Q: The target is a YncE family protein: MPLQLTGHVELPAHKGNGGFDHAAVHAATGHVYVAHTANDAIDVFDPATCKHLYSIPGLTAVAGALVSDESQLVFTSNRGENTIGVFAPGTGPEVTKIAVGERPNGLAYDARRRLVLAANVGDPSVPHSYTLSMVDLDARALRSAIEVPGRTRWTVFDADAQAFYVNIMEPSQIVVVDAGQPDRVARILPIPAGGAHGLDFDPATRRLFCACDAGVLVTLDAGTGKVLNQGKLSGVPDVVWFNPKRRHLYVAVGDPGVVDVFDTTTMKSLGSVATEKGAHTTAFPPTGDILIAFLPQTHRAAIFSVL

The starting design is a 74-residue minibinder: MFKREYIRNAVNIRTLILKAQEDGNKEAIRILKKILHKYVKLKKPLTKEDVEVFRKVAPDSLDYIDKHFPKYLQ

This is the structural model for those sequences.
Amino acid sequence: MPLQLTGHVELPAHKGNGGFDHAAVHAATGHVYVAHTANDAIDVFDPATCKHLYSIPGLTAVAGALVSDESQLVFTSNRGENTIGVFAPGTGPEVTKIAVGERPNGLAYDARRRLVLAANVGDPSVPHSYTLSMVDLDARALRSAIEVPGRTRWTVFDADAQAFYVNIMEPSQIVVVDAGQPDRVARILPIPAGGAHGLDFDPATRRLFCACDAGVLVTLDAGTGKVLNQGKLSGVPDVVWFNPKRRHLYVAVGDPGVVDVFDTTTMKSLGSVATEKGAHTTAFPPTGDILIAFLPQTHRAAIFSVL
Amino acid sequence: MFKREYIRNAVNIRTLILKAQEDGNKEAIRILKKILHKYVKLKKPLTKEDVEVFRKVAPDSLDYIDKHFPKYLQ
Repeated sequence: MPLQLTGHVELPAHKGNGGFDHAAVHAATGHVYVAHTANDAIDVFDPATCKHLYSIPGLTAVAGALVSDESQLVFTSNRGENTIGVFAPGTGPEVTKIAVGERPNGLAYDARRRLVLAANVGDPSVPHSYTLSMVDLDARALRSAIEVPGRTRWTVFDADAQAFYVNIMEPSQIVVVDAGQPDRVARILPIPAGGAHGLDFDPATRRLFCACDAGVLVTLDAGTGKVLNQGKLSGVPDVVWFNPKRRHLYVAVGDPGVVDVFDTTTMKSLGSVATEKGAHTTAFPPTGDILIAFLPQTHRAAIFSVL
Repeated sequence: MFKREYIRNAVNIRTLILKAQEDGNKEAIRILKKILHKYVKLKKPLTKEDVEVFRKVAPDSLDYIDKHFPKYLQ
């Protein structure tokens, strides 16, 4: 079994509806920043000591979190207020907010250009609200906006190709945006399984891992869009993490509450580890030695050792 | 026309709201939110009169208004 449960971190109880969403890890400290959507807050904890450290409130329905170790910045997508948040790791509660489109979720960041992509899931009552907001951090303002055909899902930045990859739920596809031409879609990569959801990227092999609501894990060549593999998932997936150290892929599946594990060399299943029903999000420190699963029914984070 | 201008206008009005919040300008916040609601939820067009209201209620943001809403000022 490639994952072994070793402990838990107690996190603040839910104040409202919802649970935990995306998380990111600050490499130098190992501290985890998780969107606690139910509390309009980021919870910050240390998995090495299993301690909740503090929370950053005032982030209405926060959904996404992303850390740039290169820029020493934390980004949040504040879905309920249509902003992104920007702050330095370890600072007090002061968060710079920048306006974006409707209901931001996925986040990607080009540190060279200081350009943030916020993938807006849209609002059916607002016309043309399925968009990507391309934010110039230095101007604290939108540089461009790109309309997409449907609800966005997760996104990643490819520094070698200078491109953003963005999952679109329906039609199931990956939209590619050239960071040098951030006012338009450069390419579309069709996904043969419905409901593109979680996304991660292996820069060494140039493979995209797209977990789809249809219960299919699609592996693609990022350069050509060629589908290289289609694997079976335990259910509807959310967060995907690629582990370059072990060449594993971890796919969180909230129902029944497991993490599916794959060997990315063969794309064969290595089995699944139980989490908790509703546990659809995870964090993966860049050290590659643990995986953290968020447990919304019990207000905890589960720590797994990577074997 | 509405695709790019609509998206840009909605985000720019939200930016004015954020600036009004930083300035502690409660009147601007209230009025700008009302105009944003009209524009994005009620699907009414943004008008020259609306942008003139931006200039009246948020005078600390005149440079931003003039830079980002030039079509409505000429």

Where do they meet?

A: The site includes the target's strand residues N82, T83, K97 to A99, T131, L142 and A145 to E147, and loops bearing E102, D123 and S125 to S129. The binder's first helix lies across it, with I7, V11, R14 and L18 facing the target, while its K41 and K43 reach the loop around target V126. All structures and binding effects here are computed, not measured.

Q: The first mutant is K3I/K43H. Binder K3 rests against target H128, and K43 against target P127. What happens?

A: It is predicted to bind better and becomes the parent sequence. I3 lies against target S144, H43 hydrogen-bonds to the backbone of target S125, and binder R4 takes over the H128 contact. Either substitution could be responsible.

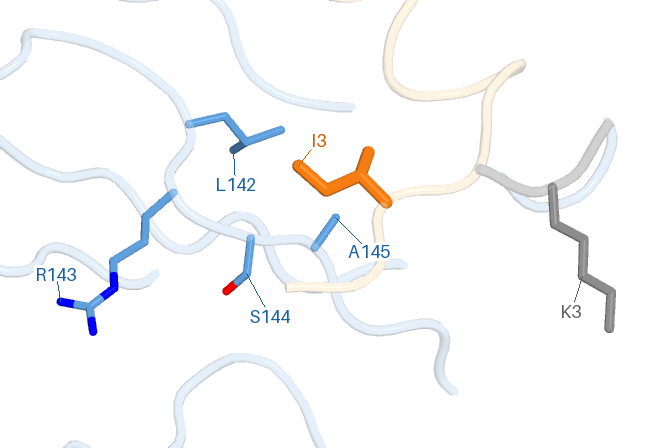
K3I near target L142, R143, S144 and A145, with the old binder overlaid on the new pose, the old side chain gray, the new one orange and target residues blue. Throughout, dashed lines are the polar contacts of just the one model drawn; a bond that most other predictions lack is treated as absent in the text.

Q: What about R4S/L62Q? Binder R4 touches target H128 and forms a salt bridge with E147, while L62 has no lasting target contact.

A: Predicted binding is about the same, so the parent sequence stays. S4 only grazes target A145, and Q62 makes no stable contact. Binder I7 picks up target H128 and T131, which may offset the loss. The salt bridge seems dispensable.

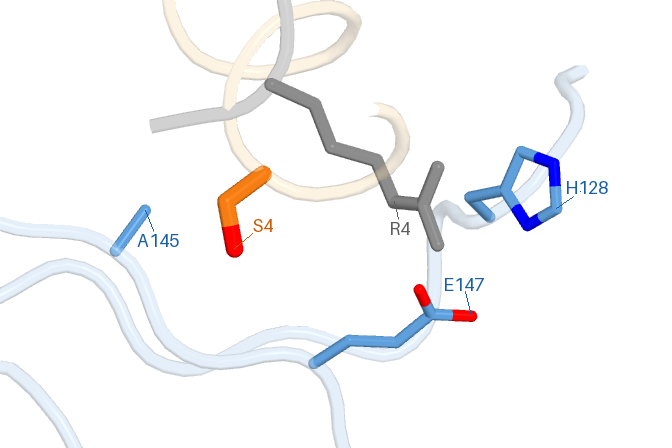
R4S with target H128, A145 and E147.

Q: Binder I3 lies against target S144. How does I3T fare?

A: This mutant is predicted to bind worse and is dropped. T3 touches target E147 and hydrogen-bonds to it, while binder R4 loses target H128. A hydrogen bond to an exposed carboxylate competes with water, so it may not repay the loss of isoleucine's nonpolar surface.

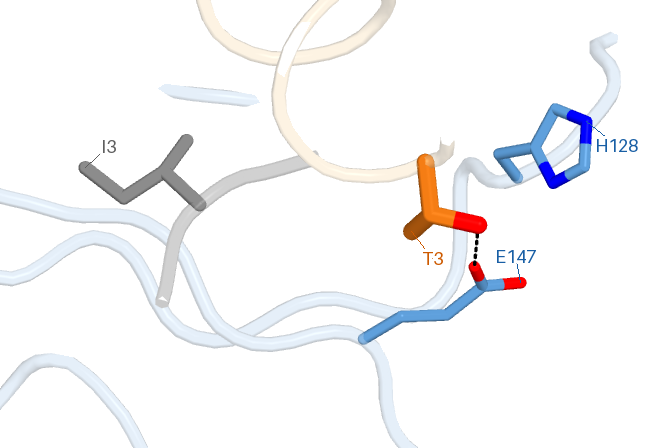
I3T near target H128 and E147, with the old binder overlaid on the new pose.

Q: And T15V? Binder T15, in the first helix, just brushes target A99.

A: It is predicted to bind far worse, with no reliable placement on the target, and is discarded. Valine is about threonine's size but lacks its hydroxyl. That group may matter, though so faint a contact does not explain the result.

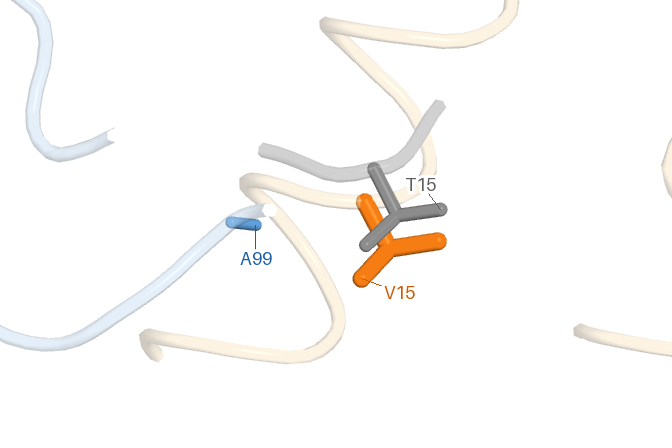
T15V beside target A99.

Q: Binder R14 leans on target N82, hydrogen-bonds to the backbone of V100 and makes a salt bridge with E102. What does R14S do?

A: The mutant is predicted to bind far worse, so R14 stays. No convincing complex emerges. Serine is short and uncharged, and presumably cannot bridge to the target's backbone and carboxylate as arginine does.

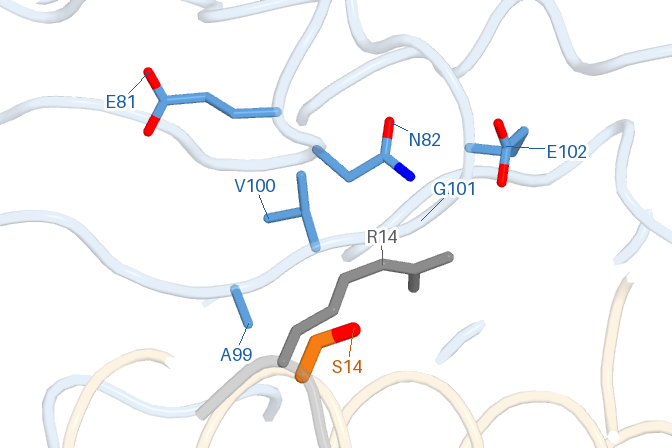
R14S with target E81, N82 and A99 to E102.

Q: F2N/R14K changes the same arginine, along with binder F2, which lightly touches target A145. How does it compare?

A: It too is predicted to bind far worse and is set aside, its position on the target uncertain. Lysine keeps the charge but lacks the flat guanidinium group that can donate hydrogen bonds in several directions. That is a plausible cause, but F2N may contribute.

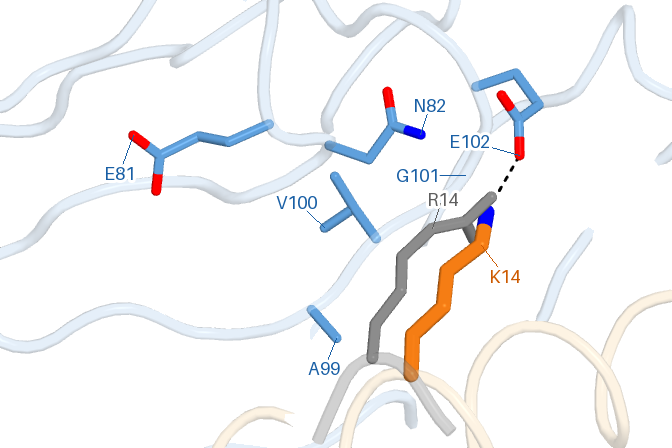
R14K with target E81, N82 and A99 to E102.

Q: Binder L18 nestles against target T83, K97, I98 and A99. What comes of L18F?

A: With phenylalanine, the design is predicted to bind far worse, and leucine is kept. No dependable binding mode is found. Leucine probably fits this patch of strands closely, leaving little room for a larger, rigid ring.

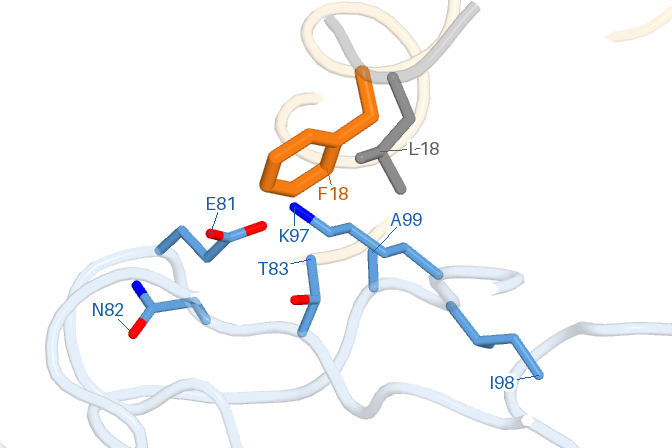
L18F among target E81, N82, T83, K97, I98 and A99.

Q: Next is R4Y/V40L. Binder R4 contacts target H128 and E147, and V40, in the second helix, skims target S125 and V126. What is the outcome?

A: The pair is predicted to bind far worse and is not carried forward. Its placement is too uncertain to give contacts. Since serine is tolerated at position 4, losing arginine is unlikely to be the whole cause. Tyrosine's bulk or leucine's shape could be responsible.

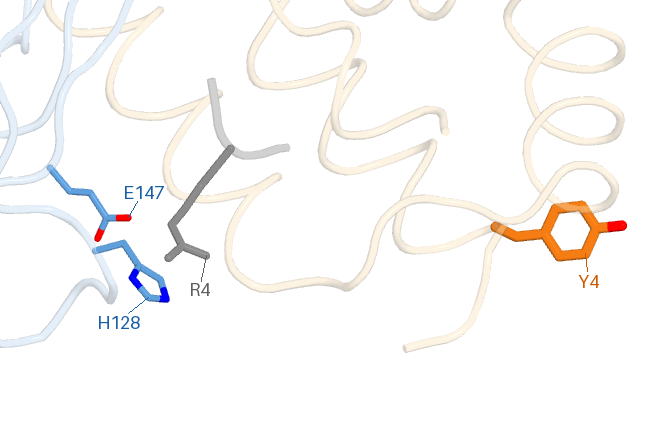
R4Y near target H128 and E147, with the mutant overlaid on the earlier design's pose.

Q: What about V40I, at that same light contact with target S125 and V126?

A: This one is predicted to bind better, making it the new parent sequence. I40 settles against target V126, binder K41 hydrogen-bonds to target S125, and binder I3 gains target H128 and E147 as R4 loses H128. Isoleucine keeps valine's branching near the backbone and adds a carbon, which likely closes a small nonpolar gap.

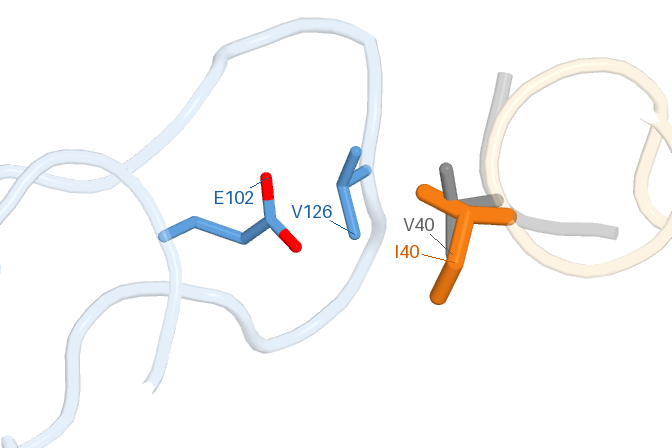
V40I with target E102 and V126.

Q: Binder K41 forms a salt bridge with target D123, hydrogen-bonds to S125 and touches V126. How does K41P do?

A: It is predicted to bind far worse, so K41 remains. The binder finds no well-defined position. Proline cannot make lysine's polar contacts, and its ring may also distort the end of the second helix.

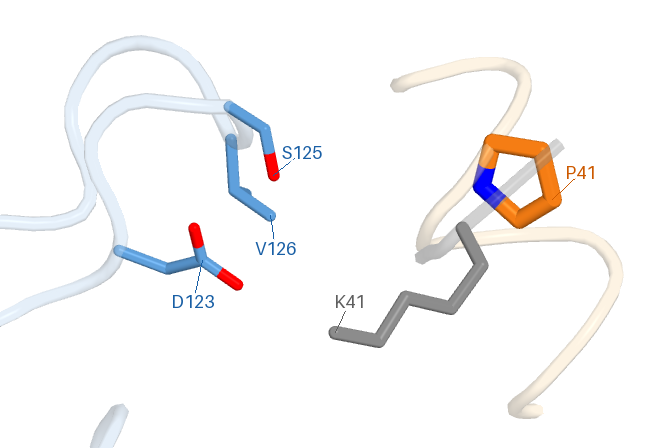
K41P with target D123, S125 and V126.

Q: And R14M? In the parent sequence, R14 touches target N82 and A99 and has polar links to the V100 backbone and E102.

A: This mutant is predicted to bind far worse and is dropped, again without a trustworthy complex. Methionine is long but uncharged and donates no side-chain hydrogen bonds. Taken with the serine and lysine mutants, this suggests the site needs arginine's particular head group.

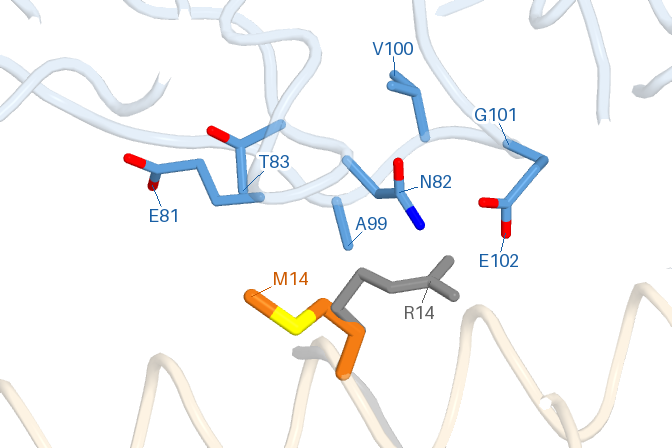
R14M with target E81, N82, T83 and A99 to E102.

Q: Binder Y6, early in the first helix, rests on target V126. What happens with Y6V?

A: Predicted binding hardly changes, and the parent sequence stands. V6 only brushes target P127. Binder I3 shifts toward target A145, R4 regains target H128 and E147, and R14 loses target A99. The aromatic ring apparently adds little overall.

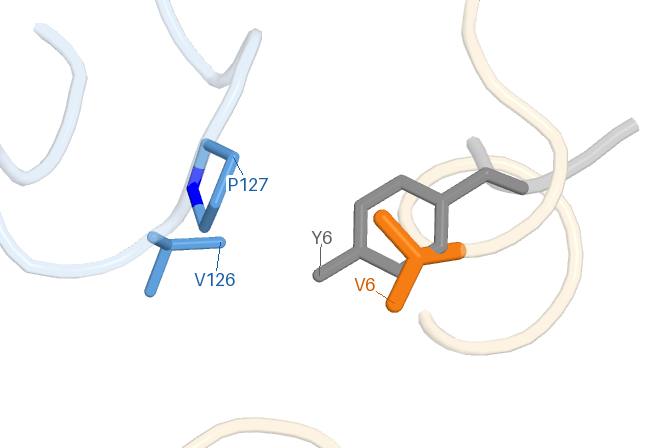
Y6V beside target V126 and P127.

Q: How about K41I, replacing the lysine that meets target D123, S125 and V126?

A: It is predicted to bind worse and is not kept. I41 makes only glancing contact with target S125 and V126, and the salt bridge and hydrogen bond are gone. Binder R8 gains a hydrogen bond to the backbone of target R143, apparently not enough to compensate. As with proline, losing lysine's charged tip is a likely cost.

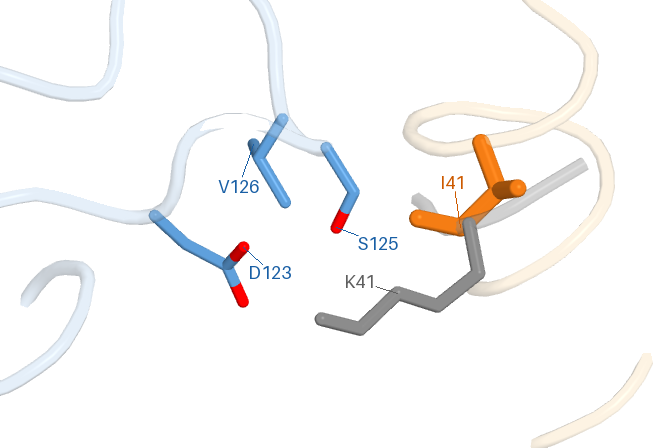
K41I with target D123, S125 and V126.

Q: What does Y6E do, where the binder's tyrosine rests on target V126?

A: The mutant is predicted to bind better and becomes the parent sequence. E6 has no persistent target contact, while binder I3 moves from target H128 and E147 onto T131, A145 and I146. The benefit may be indirect: glutamate suits the start of a helix and could help seat I3. Removing the ring seems insufficient, since valine gives no gain.

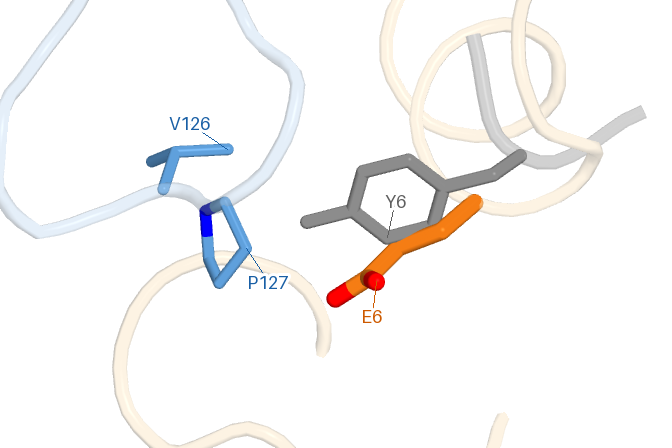
Y6E beside target V126 and P127.

Q: Which design is best overall?

A: The one carrying K3I/Y6E/V40I/K43H: MFIREEIRNAVNIRTLILKAQEDGNKEAIRILKKILHKYIKLHKPLTKEDVEVFRKVAPDSLDYIDKHFPKYLQ

It is predicted to bind far better than the starting design, with a confidently modelled interface.

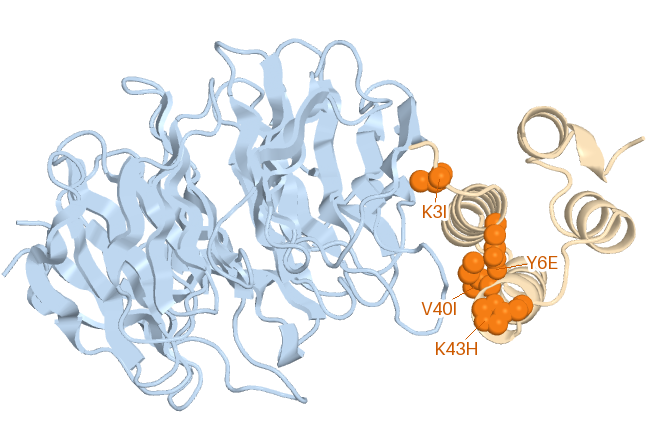
The whole final complex, with the target pale blue, the binder pale orange and the side chains that differ from the start as orange spheres.

Q: What does this target want from a binder?

A: The predictions favor arginine at binder position 14, linking the target's V100 backbone and E102, and leucine at 18, against target T83 and K97 to A99. Binder V11 adds nonpolar contact with target A99 and L142, though it is never varied.

At the target's D123 to V126 loop, they favor isoleucine at binder 40 and lysine at 41. H43 bonds to that loop's backbone, but its separate benefit is unknown. Near the binder's N-terminus, they favor isoleucine at 3, against target T131, A145 and I146, and glutamate at 6, which needs no direct contact.

The predictions argue against replacing binder R14 or K41, a ring at 18, threonine at 3, valine at 15 and the combination R4Y/V40L.